Biochemist: The target is a bacterial Rieske domain-containing protein, and the binder is a nanobody, numbered sequentially rather than by an antibody scheme.

Target: MKPKPGGAGAEGGPLPEVQLVRRRLVTASVLGCLGVNFLMFLRFFFPRALFEPKTIFNVGYPSDYGFGVDEKYKQAYRIWVVRNAEGLVAIYARCTHLGCTPNWNAAENKFKCPCHGSGYDSEGVNVEGPAPRPMDRARIELLPTGEIQVDTSVLYQFGNWDDPGSIVRV

Starting nanobody: QVQLVESGGGLVQPGGRLRLSCAASGFTFGISIMQWYRQSPGTERELVAAITSNGRYTDYGDSVKGRFTISRDNAKTTVYLEMNSLKPEDTATYYCSARQDGYRYWGRGTQVTVSS

This is the structural model for those sequences.
């Protein structure tokens, strides 16, 4: 038997069993807080692996696109699909000045960057403001299934717009 | 009728220079991208230089960077290629090309020969 005489010296203090409950509640709260912080810590180290956007994705069929600028995939994948007389290109929606996302202004037939006033024509060629060069085009190809696939990890600058991977001819 | 007419080609010694011109008509020159291509016998046509519609940006093939300069004069509807420090490897037929709203046009070409 292990009698503990410590309770005899606790003048006006809570009963021993109440002190035990308080200690267990404090301990559980501390462990819970540490556990939550550990999970938040793990999430902080892995957000890149869990939340990195796809760079390769399908954007439907050529028949889905009329002439002009399509904005359907701008928010999700940061591209415009543009149909012209030659075919379909994917313009990467990044201003070549400092990397802001331009907006398509159909009334002016231009992409307009809100950050510093850069403007680009419907083909992505810089025509006004501080942007130093045309916007890049992403890799675009027609799959054997007939679907269009875009890969934003492969970008073509102005001098490379003749690359077969920069256009789907239709 | 779209026309692109190149001129200024010829025979030149290594280290020499030439200036090519391409006179354009029959389309809206001021909104077009203009390009120079070249093709040597037994090779595929390659991009030499490109210039945006208002001339604000130019780009060049790796083998000609620092030696060639593309420019345009929208009032004269003409694009130029200034070729300096010419090498035998630059021997080719040079073609002017225009791109506008996805349409593509070609000139007939002008011969440049660099040899001793």
């Amino acid at each position: 038997m292990k009698p503990k005489p410590g309770g005899a010296g606790a003048e006006g203090g809570p009963l021993p069993e109440v002190q035990l409950v308080r200690r267990r509640l404090v301990t559980a709260s501390v462990l819970g807080c540490l556990g939550v912080n550990f999970l938040m810590f793990l999430r902080f180290f892995f957000p890149r692996a869990l939340f990195e956007p796809k760079t390769i994705f399908n954007v439907g069929y050529p028949s889905d696109y009329g002439f002009g600028v399509d904005e359907k995939y701008k928010q999700a994948y940061r591209i415009w699909v543009v149909r012209n007389a030659e075919g379909l290109v994917a313009i990467y929606a990044r201003c070549t000045h400092l990397g802001c996302t331009p907006n398509w202004n159909a009334a002016e037939n231009k992409f307009k960057c809100p950050c510093h006033g850069s403007g680009y024509d419907s083909e992505g060629v810089n025509v006004e403001g501080p942007a130093p060069r045309p916007m890049d085009r992403a890799r675009i190809e027609l799959l054997p299934t007939g679907e269009i696939q875009v890969d934003t990890s492969v970008l073509y600058q102005f001098g490379n717009w003749d690359d077969p991977g920069s256009i789907v001819r239709v | 009728q779209v026309q692109l007419v190149e001129s200024g080609g010829g025979l030149v010694q290594p280290g020499g220079r030439l200036r090519l011109s391409c006179a354009a008509s029959g389309f809206t020159f001021g909104i077009s991208i203009m390009q120079w291509y070249r093709q040597s016998p037994g090779t595929e046509r390659e991009l030499v230089a490109a210039i945006t519609s208002n001339g604000r940006y130019t780009d060049y093939g790796d083998s000609v960077k620092g030696r060639f300069t593309i420019s345009r004069d929208n009032a004269k509807t003409t694009v130029y290629l200034e070729m300096n420090s010419l090498k035998p490897e630059d021997t080719a037929t040079y073609y002017c090309s225009a791109r506008q709203d996805g349409y593509r046009y070609w000139g007939r070409g002008t011969q440049v020969t660099v040899s001793s």

How does it sit?

Structural biologist: Every structure and binding outcome here is computed, not measured. The nanobody covers mostly loops. Its Ile33 in CDR1 and Ala50, Thr52 and Tyr57 in CDR2 surround target Phe158, with target Val125 and Pro134 alongside. In CDR3, Arg99 forms salt bridges with target Glu86 and Asp162. That aspartate also engages the binder's Arg104 and framework Tyr37.

Biochemist: Binder Thr52 rests against target Val125, Pro134 and Phe158. Does Thr52→Pro make the modelled association less stable?

Structural biologist: Yes, much less. Proline keeps Pro134 and Phe158 but loses Val125. Binder Tyr57 trades target Pro134 for Pro132, and binder Asp59 lets go of target Gly159. In this setting, the rigid ring probably displaces its CDR2 neighbours.

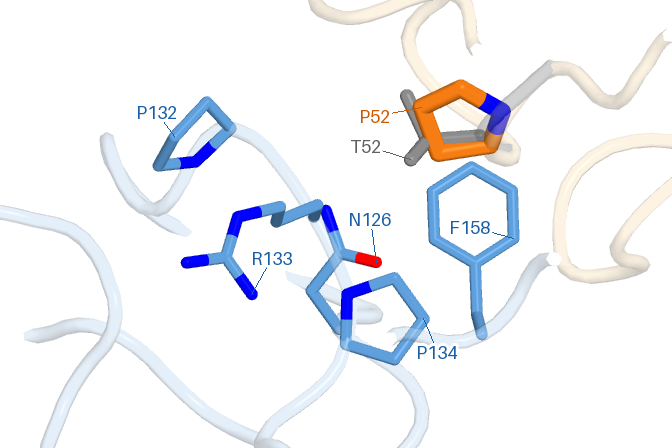
Thr52→Pro near target Pro134 and Phe158, with the old side chain gray, the new one orange and target residues blue. These views use one predicted model apiece and draw its polar contacts as dashes; the description keeps to bonds found in a majority of the models.

Biochemist: Take Phe29→Ser/Ser32→Ala/Arg56→Lys/Gln100→Lys. Only Arg56 has a steady contact, a hydrogen bond to target Gly129's backbone. Tell me whether predicted binding is better or worse.

Structural biologist: Far worse. Lys56 keeps that bond, Ala32 grazes the target, and binder Arg104 even gains a salt bridge to target Glu86. The contacts don't explain the loss, though Phe29 may support CDR1's shape.

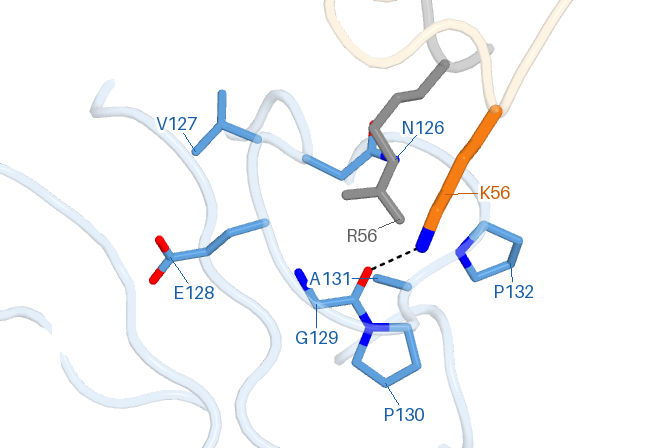
Arg56→Lys beside target Val127, Glu128 and Gly129.

Biochemist: Thr52→Ser/Arg99→Lys/Asp101→Leu/Tyr103→His alters the Phe158 contact and Arg99's salt bridges, while Asp101 lies near target Glu123 and Tyr103 on target Ala85. Would it be expected to bind better or worse?

Structural biologist: Much worse, with no reliable pose. Lysine may span two carboxylates less well than arginine, but any of the four mutations could be responsible.

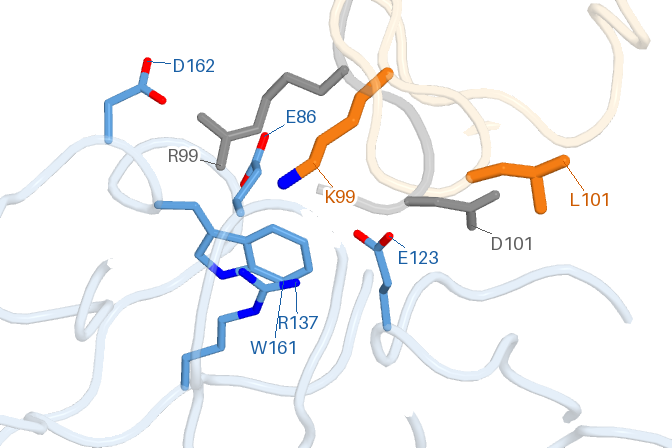
Arg99→Lys and Asp101→Leu with target Glu86, Glu123 and Asp162.

Biochemist: In Ile31→Lys/Ser53→Thr, Ile31 has no lasting contact and Ser53 skims target Val125 and Val127. Is this variant predicted to outperform the running best?

Structural biologist: Yes, and it becomes the running best. Lys31 makes no steady contact either, while Thr53 also brushes target Asp121. The added methyl may suit the valines, but neither mutation can be credited alone.

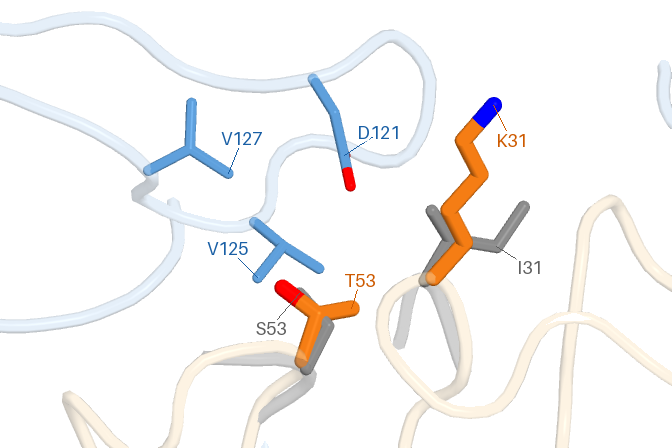
Ser53→Thr and Ile31→Lys near target Asp121, Val125 and Val127.

Biochemist: Gly102 in CDR3 lightly touches target Asn84, Ala85, Glu86 and Glu123. Does Gly102→Ser improve predicted binding?

Structural biologist: No, it makes it far worse, and the placement becomes uncertain. The loop may need backbone angles that favor glycine, or lack room for a side chain.

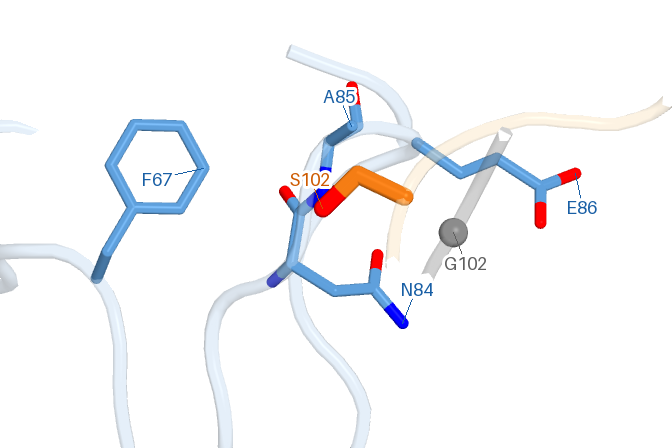
Gly102→Ser on the earlier pose, beside target Asn84, Ala85 and Glu86.

Biochemist: Binder Ala50 meets target Phe158, and binder Asp59 hydrogen-bonds to target Gly159's backbone. What is the expected outcome of Ala50→Asp/Asp59→Tyr?

Structural biologist: Likely badly impaired, and no convincing complex emerges. Burying a carboxylate against an aromatic ring is costly, and tyrosine may crowd Gly159. Either could suffice.

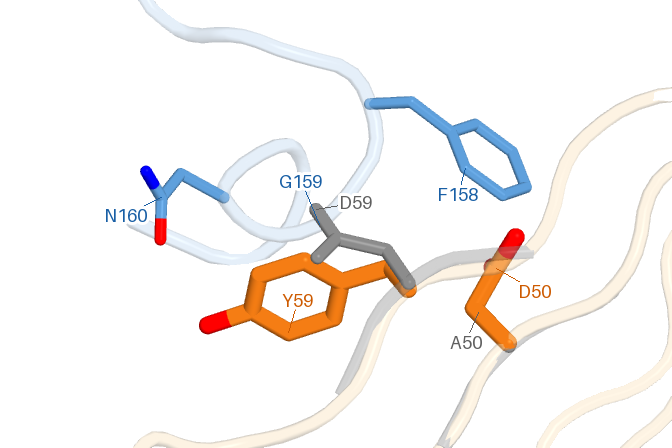
Ala50→Asp and Asp59→Tyr on the earlier pose, near target Phe158 and Gly159.

Biochemist: Thr53→Gly/Asp59→Gln changes the residue grazing the target's valines and the one bonded to its Gly159. Is the modelled association less stable?

Structural biologist: Yes, considerably. Gln59 preserves the bond, but Gly53 makes no steady contact and binder Thr52 loses target Val125. Glycine may loosen CDR2, although losing Asp59's charge could also matter.

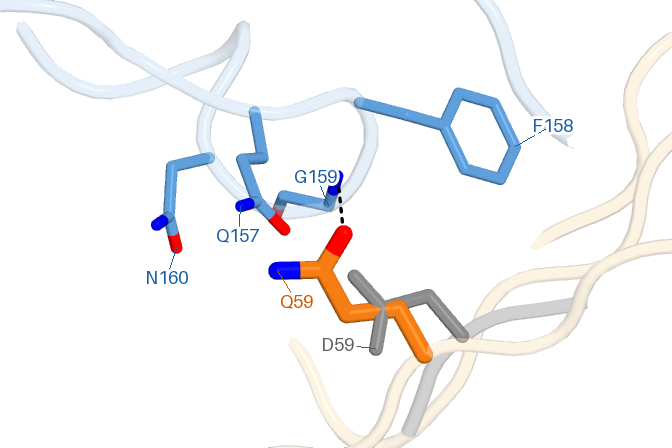
Asp59→Gln beside target Phe158, Gly159 and Asn160.

Biochemist: Consider Thr52→Ser/Tyr57→Phe/Asp101→Pro/Tyr103→Leu. The first two positions flank target Pro134 and Phe158, and the others lie by target Glu123 and Ala85. Is predicted binding better or worse?

Structural biologist: Far worse, with no dependable arrangement. Serine trims a packing methyl and proline constrains CDR3, but their effects can't be separated from the rest.

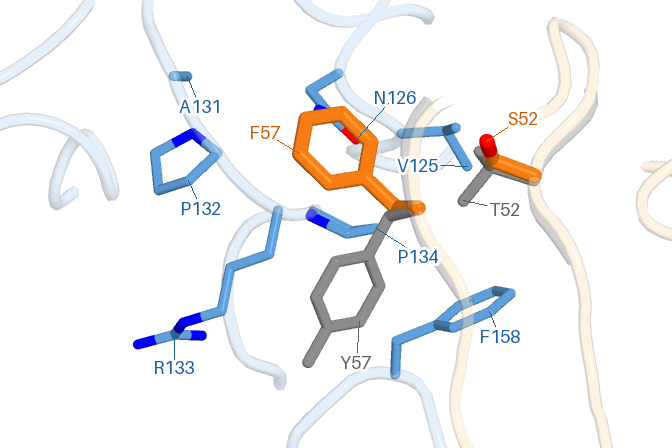
Tyr57→Phe and Thr52→Ser on the earlier pose, with target Arg133, Pro134 and Phe158.

Biochemist: Would Asp59→Gly/Arg104→Tyr, at the residues bonded to target Gly159 and Asp162 respectively, be expected to bind better or worse?

Structural biologist: Much worse, and the binder has no clear position. Glycine has no side chain to offer a hydrogen bond and tyrosine cannot form a salt bridge, so two polar anchors probably go together.

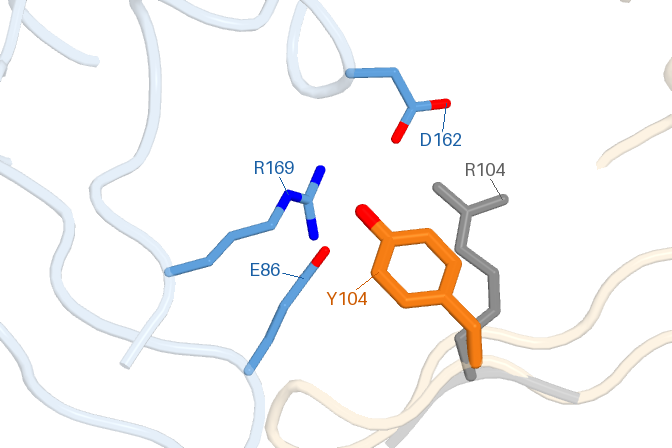
Arg104→Tyr on the earlier pose, near target Glu86 and Asp162.

Biochemist: Binder Arg99 bridges target Glu86 and Asp162. Is Arg99→Pro predicted to outperform the running best?

Structural biologist: No, it underperforms badly, without a trustworthy pose. Proline removes the positive charge facing those acids and may also distort CDR3.

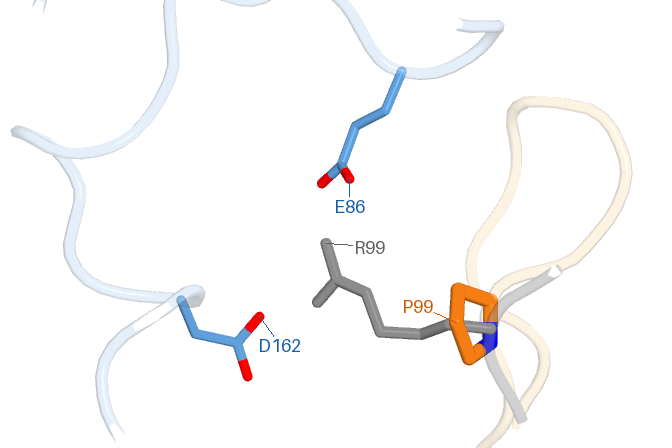
Arg99→Pro on the earlier pose, facing target Glu86 and Asp162.

Biochemist: Asn54 in CDR2 only brushes target Asn126 and Val127. Does Asn54→Thr improve predicted binding?

Structural biologist: Yes, and it is carried forward. Thr54 packs against Val127, plausibly because its methyl suits valine better than an amide does. Binder Ile33 also settles against target Trp161, and binder Asp101 gains a backbone hydrogen bond with target Ala85.

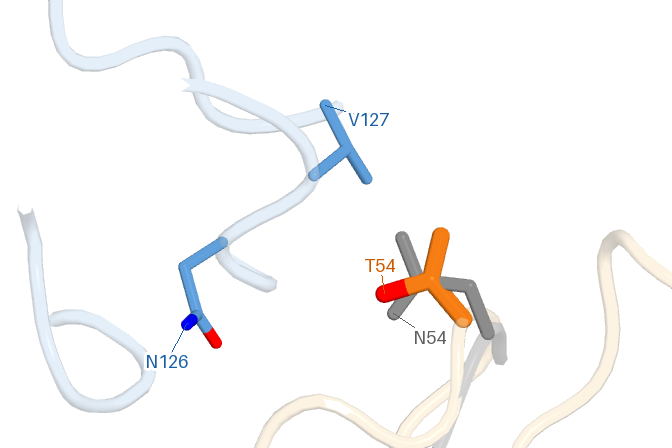
Asn54→Thr beside target Asn126 and Val127.

Biochemist: In Ile33→Leu/Thr52→Pro/Arg56→Asp/Gln100→His, Ile33 and Thr52 share target Val125 and Phe158, Arg56 now meets target Val127 and Glu128, and Gln100 has no steady partner. What outcome is expected?

Structural biologist: Likely improved, so all four are kept. The pose shifts. Leu33 retains Val125 and Phe158 but leaves target Trp161, and Pro52 lies against target Arg133, Pro134 and Phe158. Asp56 disengages, while His100 grazes target Asp121. Binder Lys31 reaches Val127 as Thr54 leaves it, and Asp59 loses its hydrogen bond. Proline alone was predicted to hurt, so its fit probably depends on the surrounding mutations and the new pose.

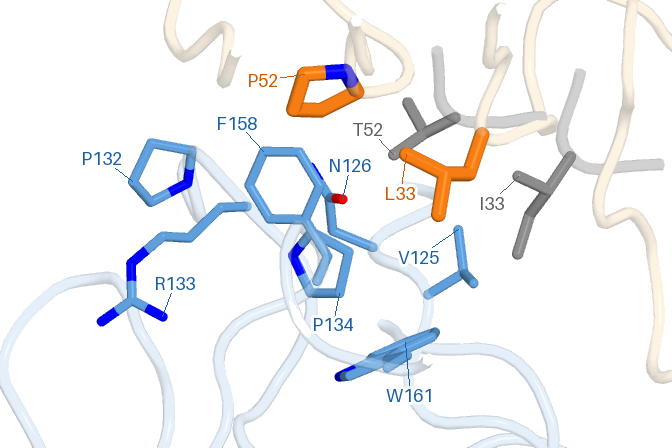
Thr52→Pro and Ile33→Leu with target Val125, Arg133, Pro134 and Phe158.

Biochemist: Now Pro52→Ala/Thr53→Lys/Arg99→Tyr/Tyr103→Val. Pro52 sits on target Phe158, Thr53 hydrogen-bonds to target Asn126, Arg99 pairs with target Glu86 and Glu123, and Tyr103 skims Glu123. Does the modelled association become less stable?

Structural biologist: Yes, far less, and no pose is credible. Packing, hydrogen bonds and salt bridges are all put at risk, so no single cause stands out.

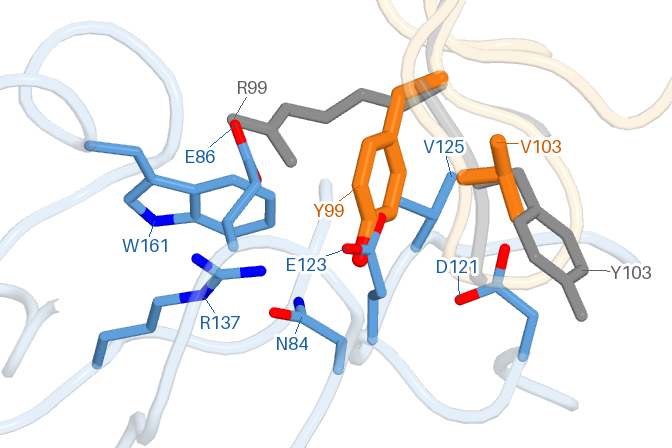
Arg99→Tyr and Tyr103→Val on the earlier pose, near target Glu86, Glu123 and Trp161.

Biochemist: Pro52→Trp/Arg99→Tyr changes the proline against target Pro134 and Phe158, and the arginine between the two glutamates. Tell me whether predicted binding is better or worse.

Structural biologist: Far worse, with the placement unresolved. Tryptophan is probably too bulky there, and tyrosine cannot balance the acids' charge.

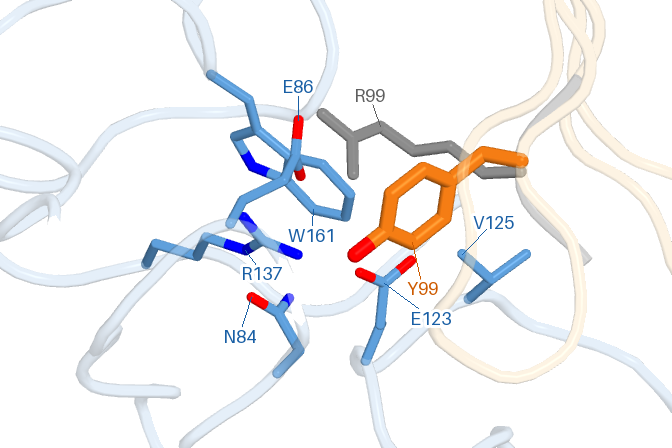
Arg99→Tyr on the earlier pose, among target Glu86, Glu123 and Arg137.

Biochemist: Binder Lys31 lies on target Val127 near target Lys110, and binder Thr54 grazes target Pro132. Would Lys31→Arg/Thr54→Asn be expected to bind better or worse?

Structural biologist: About the same, so the running best stays. Arg31 keeps both the packing and the like-charge neighbour, and Asn54 rests on Pro132. Threonine's earlier advantage may have depended on Val127, which it no longer packs against.

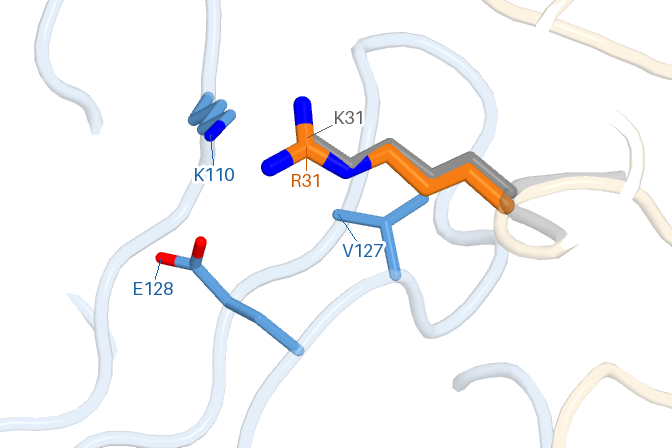
Lys31→Arg near target Lys110 and Val127.

Biochemist: Binder Tyr57 covers target Pro132, Arg133 and Phe158, while binder Gly102 skirts target Ser122 and Glu123. Is Tyr57→His/Gly102→Lys predicted to outperform the running best?

Structural biologist: No, it falls far short, with no settled pose. Histidine offers less packing surface, and lysine fills a position where even serine fared poorly.

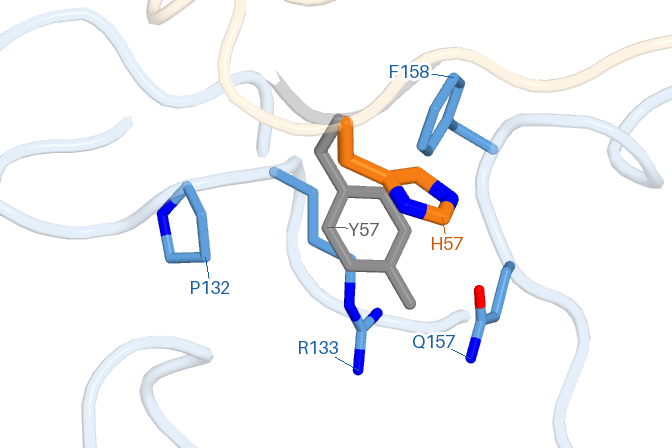
Tyr57→His on the earlier pose, with target Pro132, Arg133 and Phe158.

Biochemist: Does Tyr57→Gly alone, at the ring covering those same three target residues, improve predicted binding?

Structural biologist: No, it makes it worse. The binder still docks, but Gly57 only grazes target Phe158. The ring's packing seems to contribute without being essential to the pose.

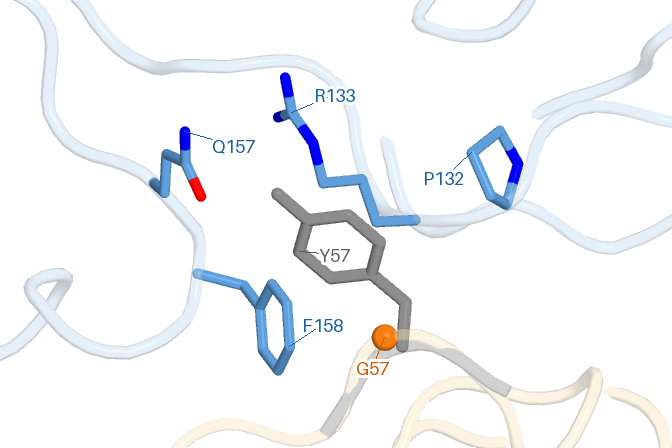
Tyr57→Gly beside target Pro132, Arg133 and Phe158.

Biochemist: Binder Ala50 touches target Phe158, and binder Gly102 passes close to target Glu123. What is expected of Ala50→Val/Gly102→Arg?

Structural biologist: Likely severely impaired, with no reliable docking. Valine and arginine look chemically suited to those neighbours, but both positions may simply need small residues.

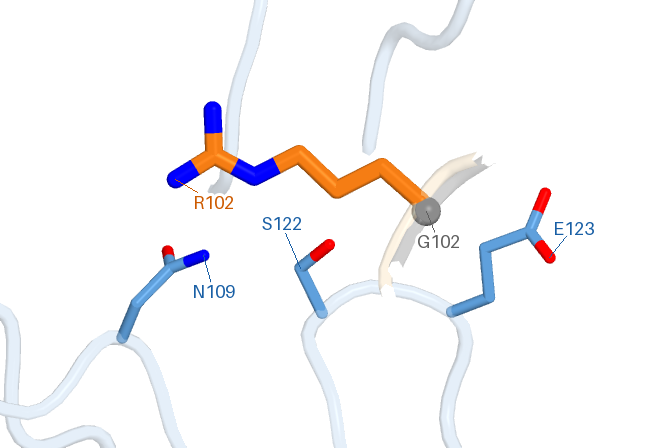
Gly102→Arg on the earlier pose, near target Asn109, Ser122 and Glu123.

Biochemist: Which design is best overall?

Structural biologist: The one carrying Ile31→Lys/Ile33→Leu/Thr52→Pro/Ser53→Thr/Asn54→Thr/Arg56→Asp/Gln100→His. It is predicted to bind far better than the starting design, with a confidently modelled interface.

Final nanobody: QVQLVESGGGLVQPGGRLRLSCAASGFTFGKSLMQWYRQSPGTERELVAAIPTTGDYTDYGDSVKGRFTISRDNAKTTVYLEMNSLKPEDTATYYCSARHDGYRYWGRGTQVTVSS

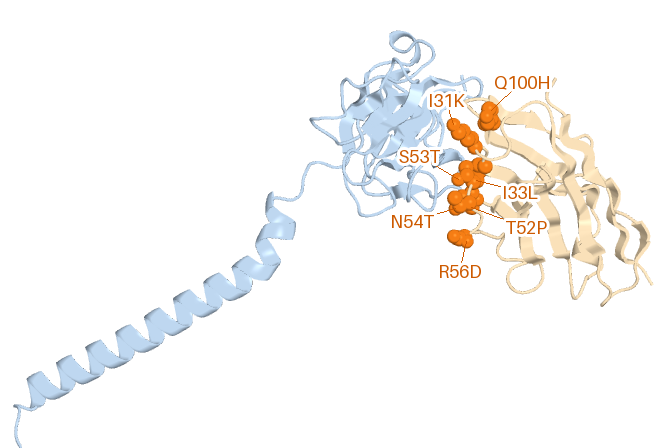
The final complex, with the target pale blue, the binder pale orange and side chains that differ from the start as orange spheres.

Biochemist: What does this target want from a binder?

Structural biologist: The predictions favor close nonpolar packing around target Phe158: binder Leu33, a small Ala50, Pro52 together with its companion mutations, and an aromatic Tyr57 reaching target Pro132 and Arg133. Beside that patch, binder Thr53 hydrogen-bonds to target Asn126, and binder Leu47 and Asp59 rest on target Gly159.

They also favor positive charge facing the target's acids, with binder Arg99 pairing with Glu86 and Glu123, and Arg104 with Glu86. Binder Tyr37 supplies a hydrogen bond to target Asp162. Binder positions 31 and 54 look more tolerant in the final pose.

Avoid replacing binder Arg99, adding a side chain at 102 or stripping the ring from 57. Bulk or charge at 50, and replacements at 59 or 104, also look unfavorable, though that evidence comes only from combined mutations.